Reshaping a minibinder against the UPF0102 protein UV38_C0001G0144

The starting design is a helical minibinder of 75 residues: NDEEELGKFLRKQMEKAAKGDPKAKKRLIKRVKEFAKKNKMSDEEARALLEYELERFDFFVGVRSKQLKEEALWQ

Its target is the UPF0102 protein UV38_C0001G0144 from unclassified Candidatus Dependentiae, or possibly one domain of it: MNQNAFIGHSGEIEVARYLQKQGYAVKAINHRCRGGEIDVIVENESVRAFVEVKTRSQLYFDITEVVTPAKQRKIIVASYHYNAHAGWPEDKSIRFDVAIVHSGPLGMEVSYYPHAFTPNAEWFS

Modelled complex:
């Protein structure tokens, strides 16, 4: 397969396919609402995860370099919009994850960071 | 930047298909075949590329069409 064909695609589709193979149901790709956007939304029996996708040539050591506090806040606000309409999950934890899509020797690879950030309690009071 | 242009075109066809355009899949197939020919890919490489892109197409359209229908009900 031509390795460069992956560069022309949004990493969100690759991450969504990766997560489906991990057993998640993919609920949305590029969900947009007033004030924010969520790249991928997935669920399994215990978790609803809101996933930020980045495409990079190198992996990061510090998640705050990947997703700034301002971006985190926008993602969390968008998650509330989604939950208000789709229904708040009573039987699942809410999780905010980061996925890094990069080119590797075997093609496009996903590095997945669950629990990448959590809401500040002050943001919801 | 042939790969970047291909990716943009394919993603556009995926979105059109999710919104009900019955010809989007055919346009995607045609463009992938043209890309493979332009880049002198072997028959095996061209088939692998097309199969990969069709899997992505079917996956995205399945998720996105359901998502769009559900979101329309939230109005």
């Amino acid at each position: 397969m031509n390795q460069n064909a992956f560069i022309g695609h949004s990493g969100e589709i690759e991450v969504a396919r990766y997560l489906q193979k991990q057993g998640y149901a993919v609920k949305a790709i590029n969900h947009r609402c007033r004030g924010g956007e969520i790249d991928v939304i997935v669920e399994n029996e215990s978790v609803r995860a809101f996933v930020e996708v980045k495409t990079r040539s190198q992996l990061y050591f510090d998640i705050t370099e990947v997703v700034t506090p301002a971006k985190q806040r926008k993602i969390i606000v968008a998650s509330y919009h989604y939950n208000a309409h789709a229904g708040w999950p009573e039987d699942k934890s809410i999780r905010f994850d980061v996925a890094i899509v990069h080119s590797g020797p075997l093609g496009m690879e996903v590095s997945y960071y669950p629990h990448a950030f959590t809401p500040n309690a002050e943001w919801f009071s | 930047n042939d790969e970047e242009e291909l990716g943009k075109f394919l993603r556009k066809q995926m979105e059109k298909a999710a919104k009900g355009d019955p010809k989007a899949k055919k346009r995607l197939i045609k463009r992938v075949k043209e890309f493979a020919k332009k880049n002198k890919m072997s028959d095996e490489e061209a088939r692998a590329l097309l199969e990969y892109e069709l899997e992505r197409f079917d996956f995205f359209v399945g998720v996105r069409s359901k998502q769009l229908k559900e979101e329309a009900l939230w109005q």

The binder's third helix makes most of the contacts. Its Tyr52, Glu55, Arg56 and Phe59 face the target helix bearing Ile13 and Arg17, its residues from Phe60 to Glu71 follow the target strand around Ile29, and its Trp74 rests against target His31, Tyr82, His85 and Ala86. The binder's first helix contributes Glu3 and Arg11.

Nothing here is measured: all structures and outcomes are computed predictions. Each trial changes the best design so far, called the parent sequence.

Q: Compared with the starting design, does the Glu55Lys version bind better?

A: Yes, predicted binding improves, and Lys55 enters the parent sequence. Binder Glu55 forms a salt bridge with target Arg17, whereas lysine only grazes that arginine. Giving up an attractive charge pair would ordinarily cost something, so the contacts do not explain the gain.

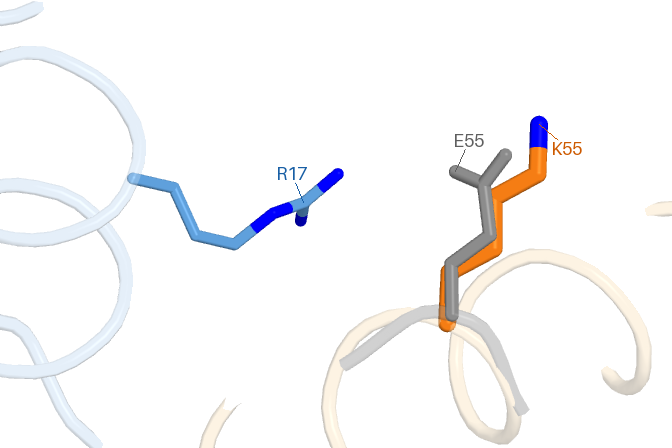
Glu55Lys beside target Arg17, with the old side chain gray, the new one orange and target residues blue. The close-ups each come from a single predicted structure, whose polar contacts are dashed; the discussion ignores those that don't recur across predictions.

Q: What would you expect if Phe59Glu/Trp74Tyr were applied to the binder?

A: Expect much weaker binding, so neither change is kept. In the parent, Phe59 lies against target Ile13, Ala16, Arg17 and Gln20, while Trp74 covers the patch around target Tyr82. The variant cannot be placed reliably. A carboxylate may suit the first surface poorly, or a smaller ring the second, but this trial cannot separate them.

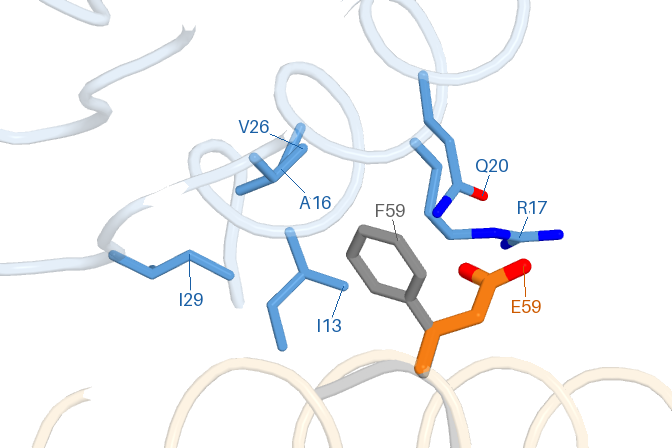
Phe59Glu laid onto the parent's pose, near target Ile13, Ala16, Arg17 and Gln20.

Q: Can you tell me whether Arg11Tyr/Arg56Ala affects binding?

A: It does not appear to in the prediction, and the parent stays. Binder Tyr11 retains the hydrogen bond to target Asn30, loses the one to Ser10 and meets Ile13. Binder Ala56 touches only target His9, giving up both a salt bridge to Glu14 and a like-charge encounter with Arg17. These gains and losses may cancel.

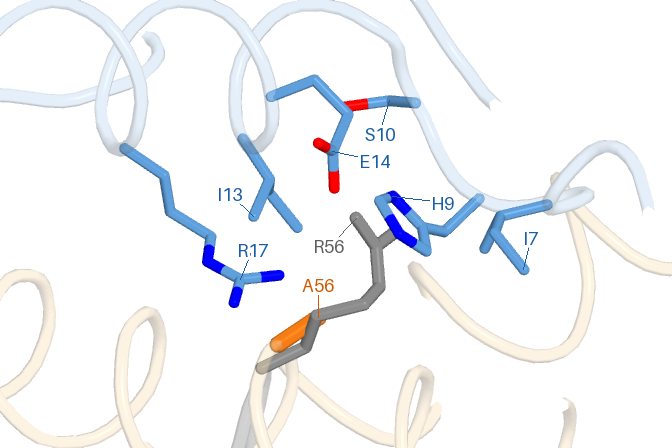
Arg56Ala among target His9, Ile13, Glu14 and Arg17.

Q: Does Leu10Gln/Phe59Leu weaken binding?

A: Yes, predicted binding falls sharply, and both changes are dropped. In the binder's first helix, Leu10 touches target His9, but glutamine finds no lasting partner. Binder Leu59 keeps target Ala16 and Arg17 while losing Ile13 and Gln20. Reduced nonpolar contact at either position could be responsible.

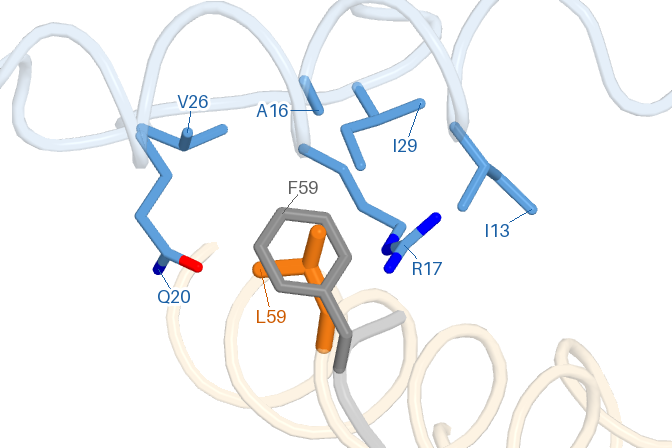
Phe59Leu facing target Ile13, Ala16, Arg17 and Gln20.

Q: Does the Leu6Phe/Arg56Gln version improve on the parent sequence?

A: Yes, modelled binding improves, and both changes carry forward. Binder Leu6 has no regular target contact, but the new phenylalanine reaches the target's own Phe6. Binder Gln56 stays against target Ile13 and hydrogen bonds to Glu14 and Arg17. A neutral amide plausibly suits these opposite charges better than arginine, though neither change is tested alone.

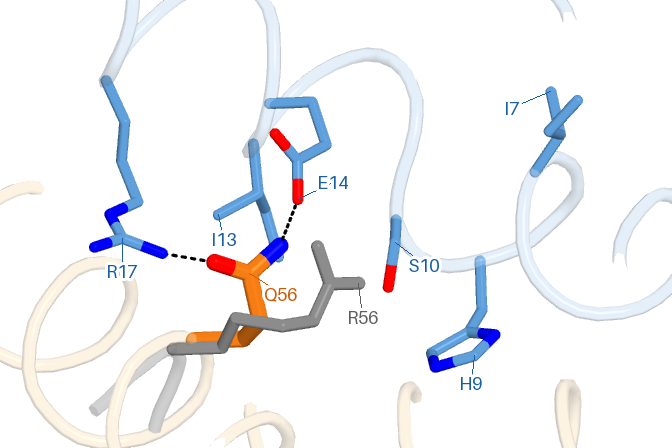
Arg56Gln beside target Ile13, Glu14 and Arg17.

Q: What would you expect from Gln56Arg/Trp74Arg?

A: Expect far weaker binding, leaving the parent unchanged. No dependable bound arrangement emerges. Restoring binder Arg56 may revive repulsion with target Arg17, while Arg74 removes the broad ring lying against target His31 and Tyr82. Earlier designs dock with Arg56, which casts suspicion on losing the tryptophan without proving it.

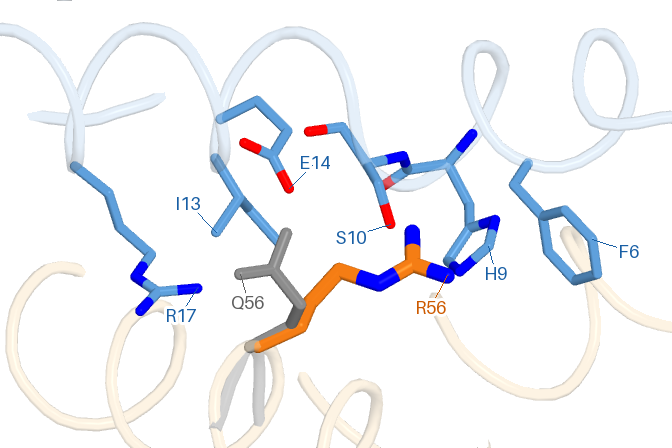
Gln56Arg laid onto the parent's pose, near target Ile13, Glu14 and Arg17.

Q: Does Ala17Gly/Glu53Gln affect how the binder holds the target?

A: It seems to: predicted binding improves, and the parent sequence takes both changes. Binder position 17 has no persistent target contact either way. Position 53 trades a hydrogen bond with target His9 for one with the Ile7 backbone. Binder Glu3 and Phe6 now also meet target Ile7, and binder Phe6 meets Gly8. A better fit around this target loop may outweigh the contacts lost elsewhere, with either change possibly contributing.

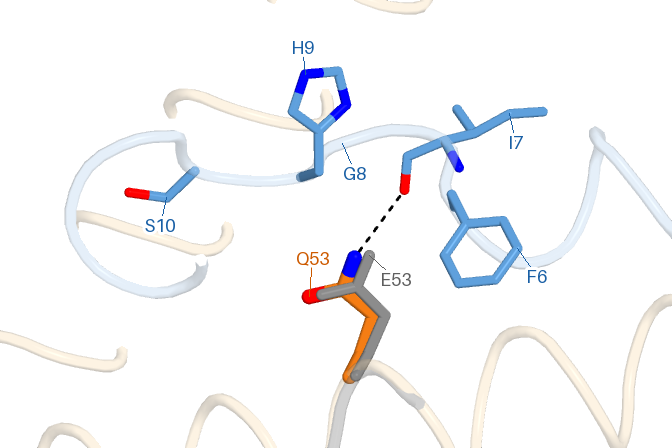
Glu53Gln alongside target Ile7, Gly8 and His9.

Q: Does Gln56Ala weaken binding?

A: Yes, it is predicted to, so Gln56 stays. The glutamine rests on target Ile13 and hydrogen bonds to Arg17, whereas alanine scarcely reaches either. This single change suggests that glutamine offers useful contacts beyond simply lacking a positive charge.

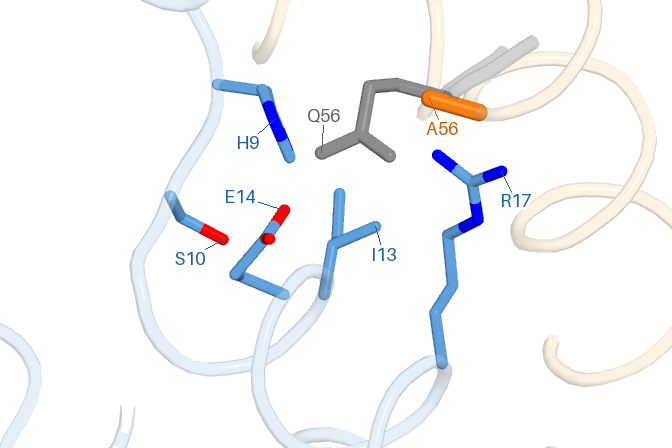
Gln56Ala opposite target His9, Ile13 and Arg17.

Q: Compared with the parent sequence, does Leu49Phe improve binding?

A: No, computed binding declines, and leucine is retained. On the binder's third helix, Leu49 nestles against target Ala5 and Ile7, while phenylalanine only brushes Ile7. Binder Glu45 also loses its hydrogen bond to target Asn4. Both side chains are nonpolar, so shape is the likelier problem.

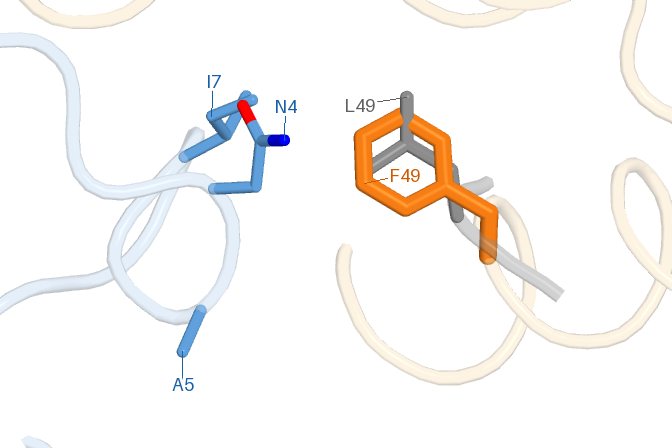
Leu49Phe near target Asn4, Ala5 and Ile7.

Q: What should we expect if Tyr52His is applied?

A: Expect weaker binding, so the change is discarded. Binder Tyr52 lies against target Phe6, His9 and Glu14 and hydrogen bonds to that glutamate. Histidine touches and hydrogen bonds to target His9 alone. It is probably too short to span the same site.

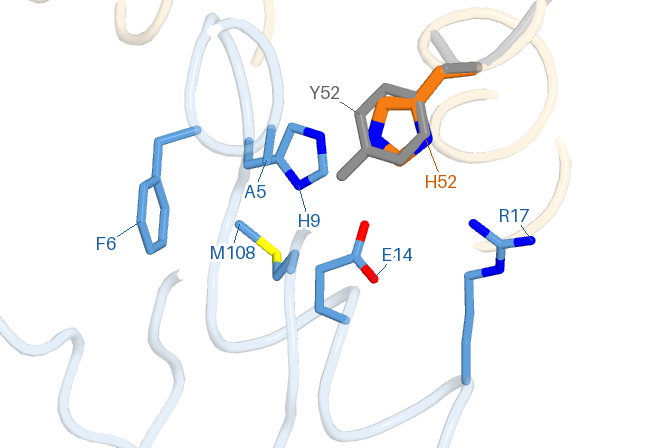
Tyr52His among target Phe6, His9 and Glu14.

Q: Can you tell me whether Leu49Tyr makes a difference?

A: It seems to: modelled binding weakens, and Leu49 remains. Tyrosine hydrogen bonds to the backbone of target Ile7 but gives up leucine's close fit with Ala5 and Ile7. As with phenylalanine, binder Glu45 loses its bond to target Asn4 and binder Tyr52 leaves target Phe6, suggesting that a ring here disturbs its neighbors.

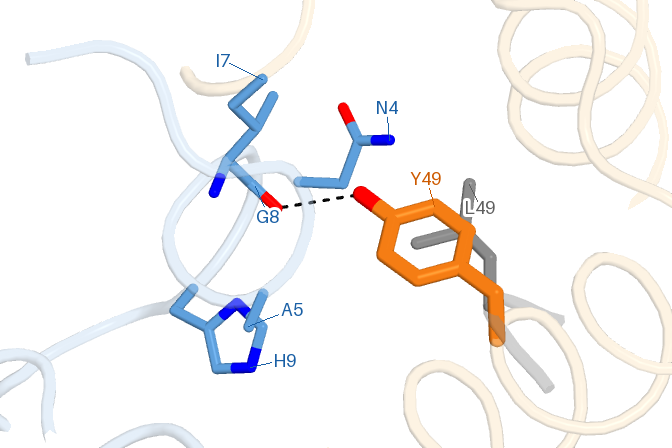
Leu49Tyr near target Ala5, Ile7 and Gly8.

Q: Does Gln53Tyr weaken binding?

A: Yes, in the prediction it does, and the parent stands. The hydrogen bond from binder Gln53 to the target Ile7 backbone gives way to contact with target Phe6. The binder shifts, and its Glu3 and Phe6 lose their hold on the target loop, perhaps to make room for the ring.

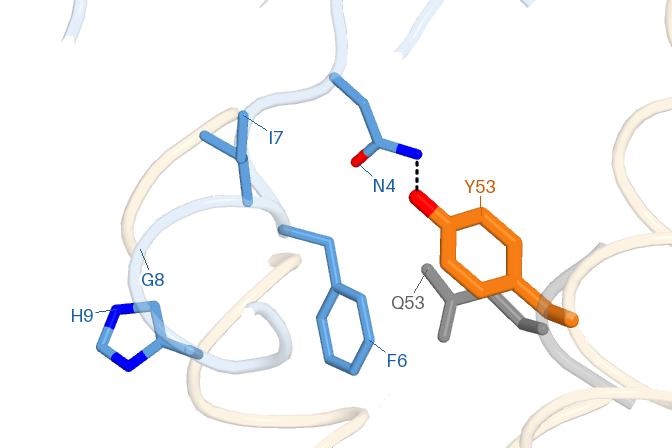
Gln53Tyr beside target Phe6, Ile7 and Gly8.

Q: Does the Leu49Phe/Gln67Lys version bind better than the parent?

A: No, predicted binding declines steeply, and the pair is rejected. The variant has no reliable placement. In the parent, Gln67 touches target Ala28 and hydrogen bonds to the Ile29 backbone. Leu49Phe alone costs less, so lysine probably adds harm, perhaps by losing that bond or bringing positive charge near target Lys27.

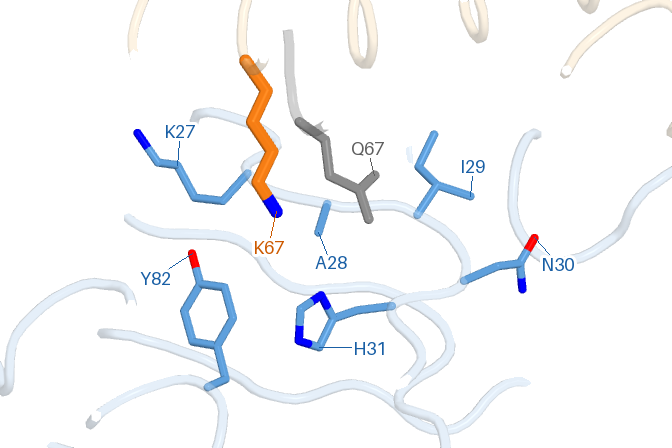
Gln67Lys along target Lys27, Ala28 and Ile29.

Q: What would you expect of a binder carrying Glu45Arg/Phe60Trp?

A: Expect much weaker binding, so neither change is adopted. Binder Arg45 touches target Asn2 and Asn4 but lacks glutamate's hydrogen bond to Asn4. Binder Trp60 meets target Ile13 and Ile29, as phenylalanine does. However, binder Leu49 loses target Ile7 and binder Phe59 loses target Gln20, so either larger side chain may unsettle the helix's fit.

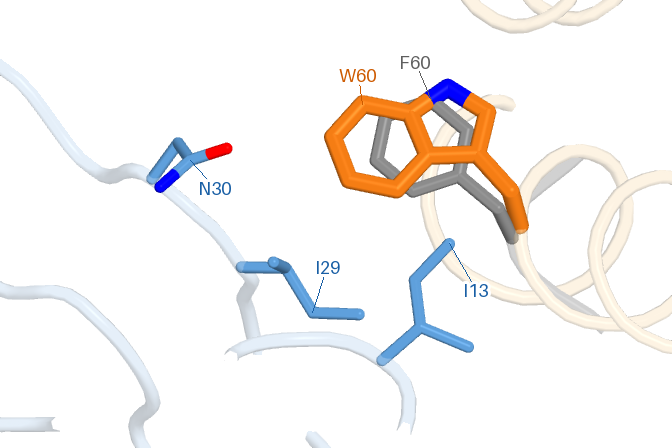
Phe60Trp with target Ile13, Ile29 and Asn30.

Q: Does Phe59Arg/Gln67Tyr affect binding?

A: It seems to: predicted binding weakens greatly, and the parent is kept. How this variant sits is uncertain. It removes both the ring covering target Ile13 and Ala16 and the amide bonded to the Ile29 backbone, and may put a positive charge beside target Arg17. Any of these could matter.

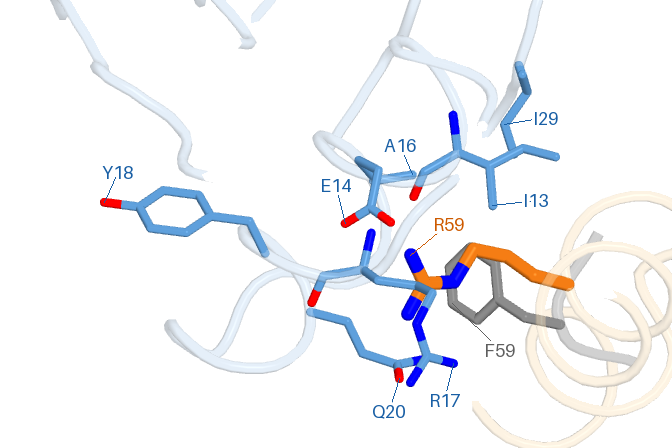
Phe59Arg laid onto the parent's pose, near target Ile13, Ala16, Arg17 and Gln20.

Q: Does Glu3Ala weaken binding?

A: Yes, computed binding drops, so Glu3 stays. This first-helix glutamate leans on target Ile7, which alanine hardly reaches. Although glutamate is charged, its carbon stem probably supplies useful contact with the isoleucine.

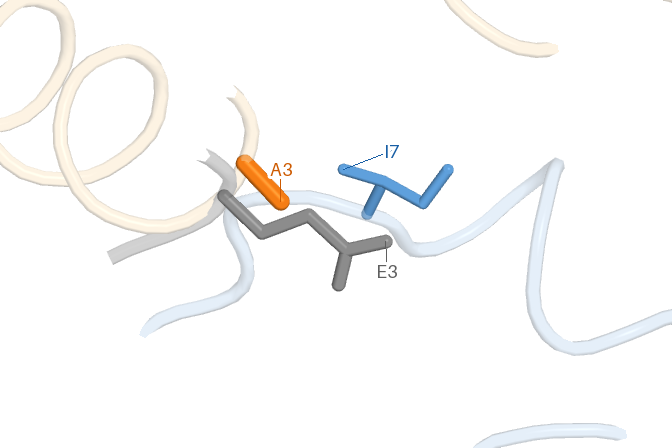
Glu3Ala next to target Ile7.

The best design carries Leu6Phe/Ala17Gly/Glu53Gln/Glu55Lys/Arg56Gln and is predicted to bind far better than the start, with a confidently modelled interface: NDEEEFGKFLRKQMEKGAKGDPKAKKRLIKRVKEFAKKNKMSDEEARALLEYQLKQFDFFVGVRSKQLKEEALWQ

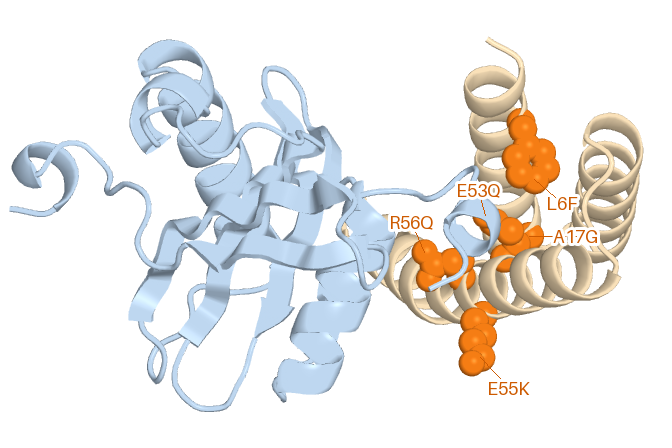
The whole final complex, with the target pale blue, the binder pale orange and side chains that differ from the start as orange spheres.

Around target residues Ala5 to His9, the predictions favor closely fitted side chains. Single changes support binder Glu3 over alanine, Leu49 over aromatic rings, Tyr52 over histidine, and the backbone-bonding Gln53 over tyrosine. Facing target Ile13 and Arg17, they favor the neutral, polar Gln56. Lys55 is preferred to glutamate for reasons the contacts leave open, while binder Phe6 and Gly17 are supported only as members of pairs.

Farther along, the predictions favor keeping binder Phe59 on the target helix, Phe60 between target Ile13 and Ile29, the Gln67 amide on the target strand's backbone, and Trp74 on the patch around target Tyr82, though all this evidence comes from paired changes. They argue against charge or a smaller side chain at binder positions 59 and 74, against losing the amide at 56 or 67, and against extra bulk at 49, 53 and possibly 45 or 60.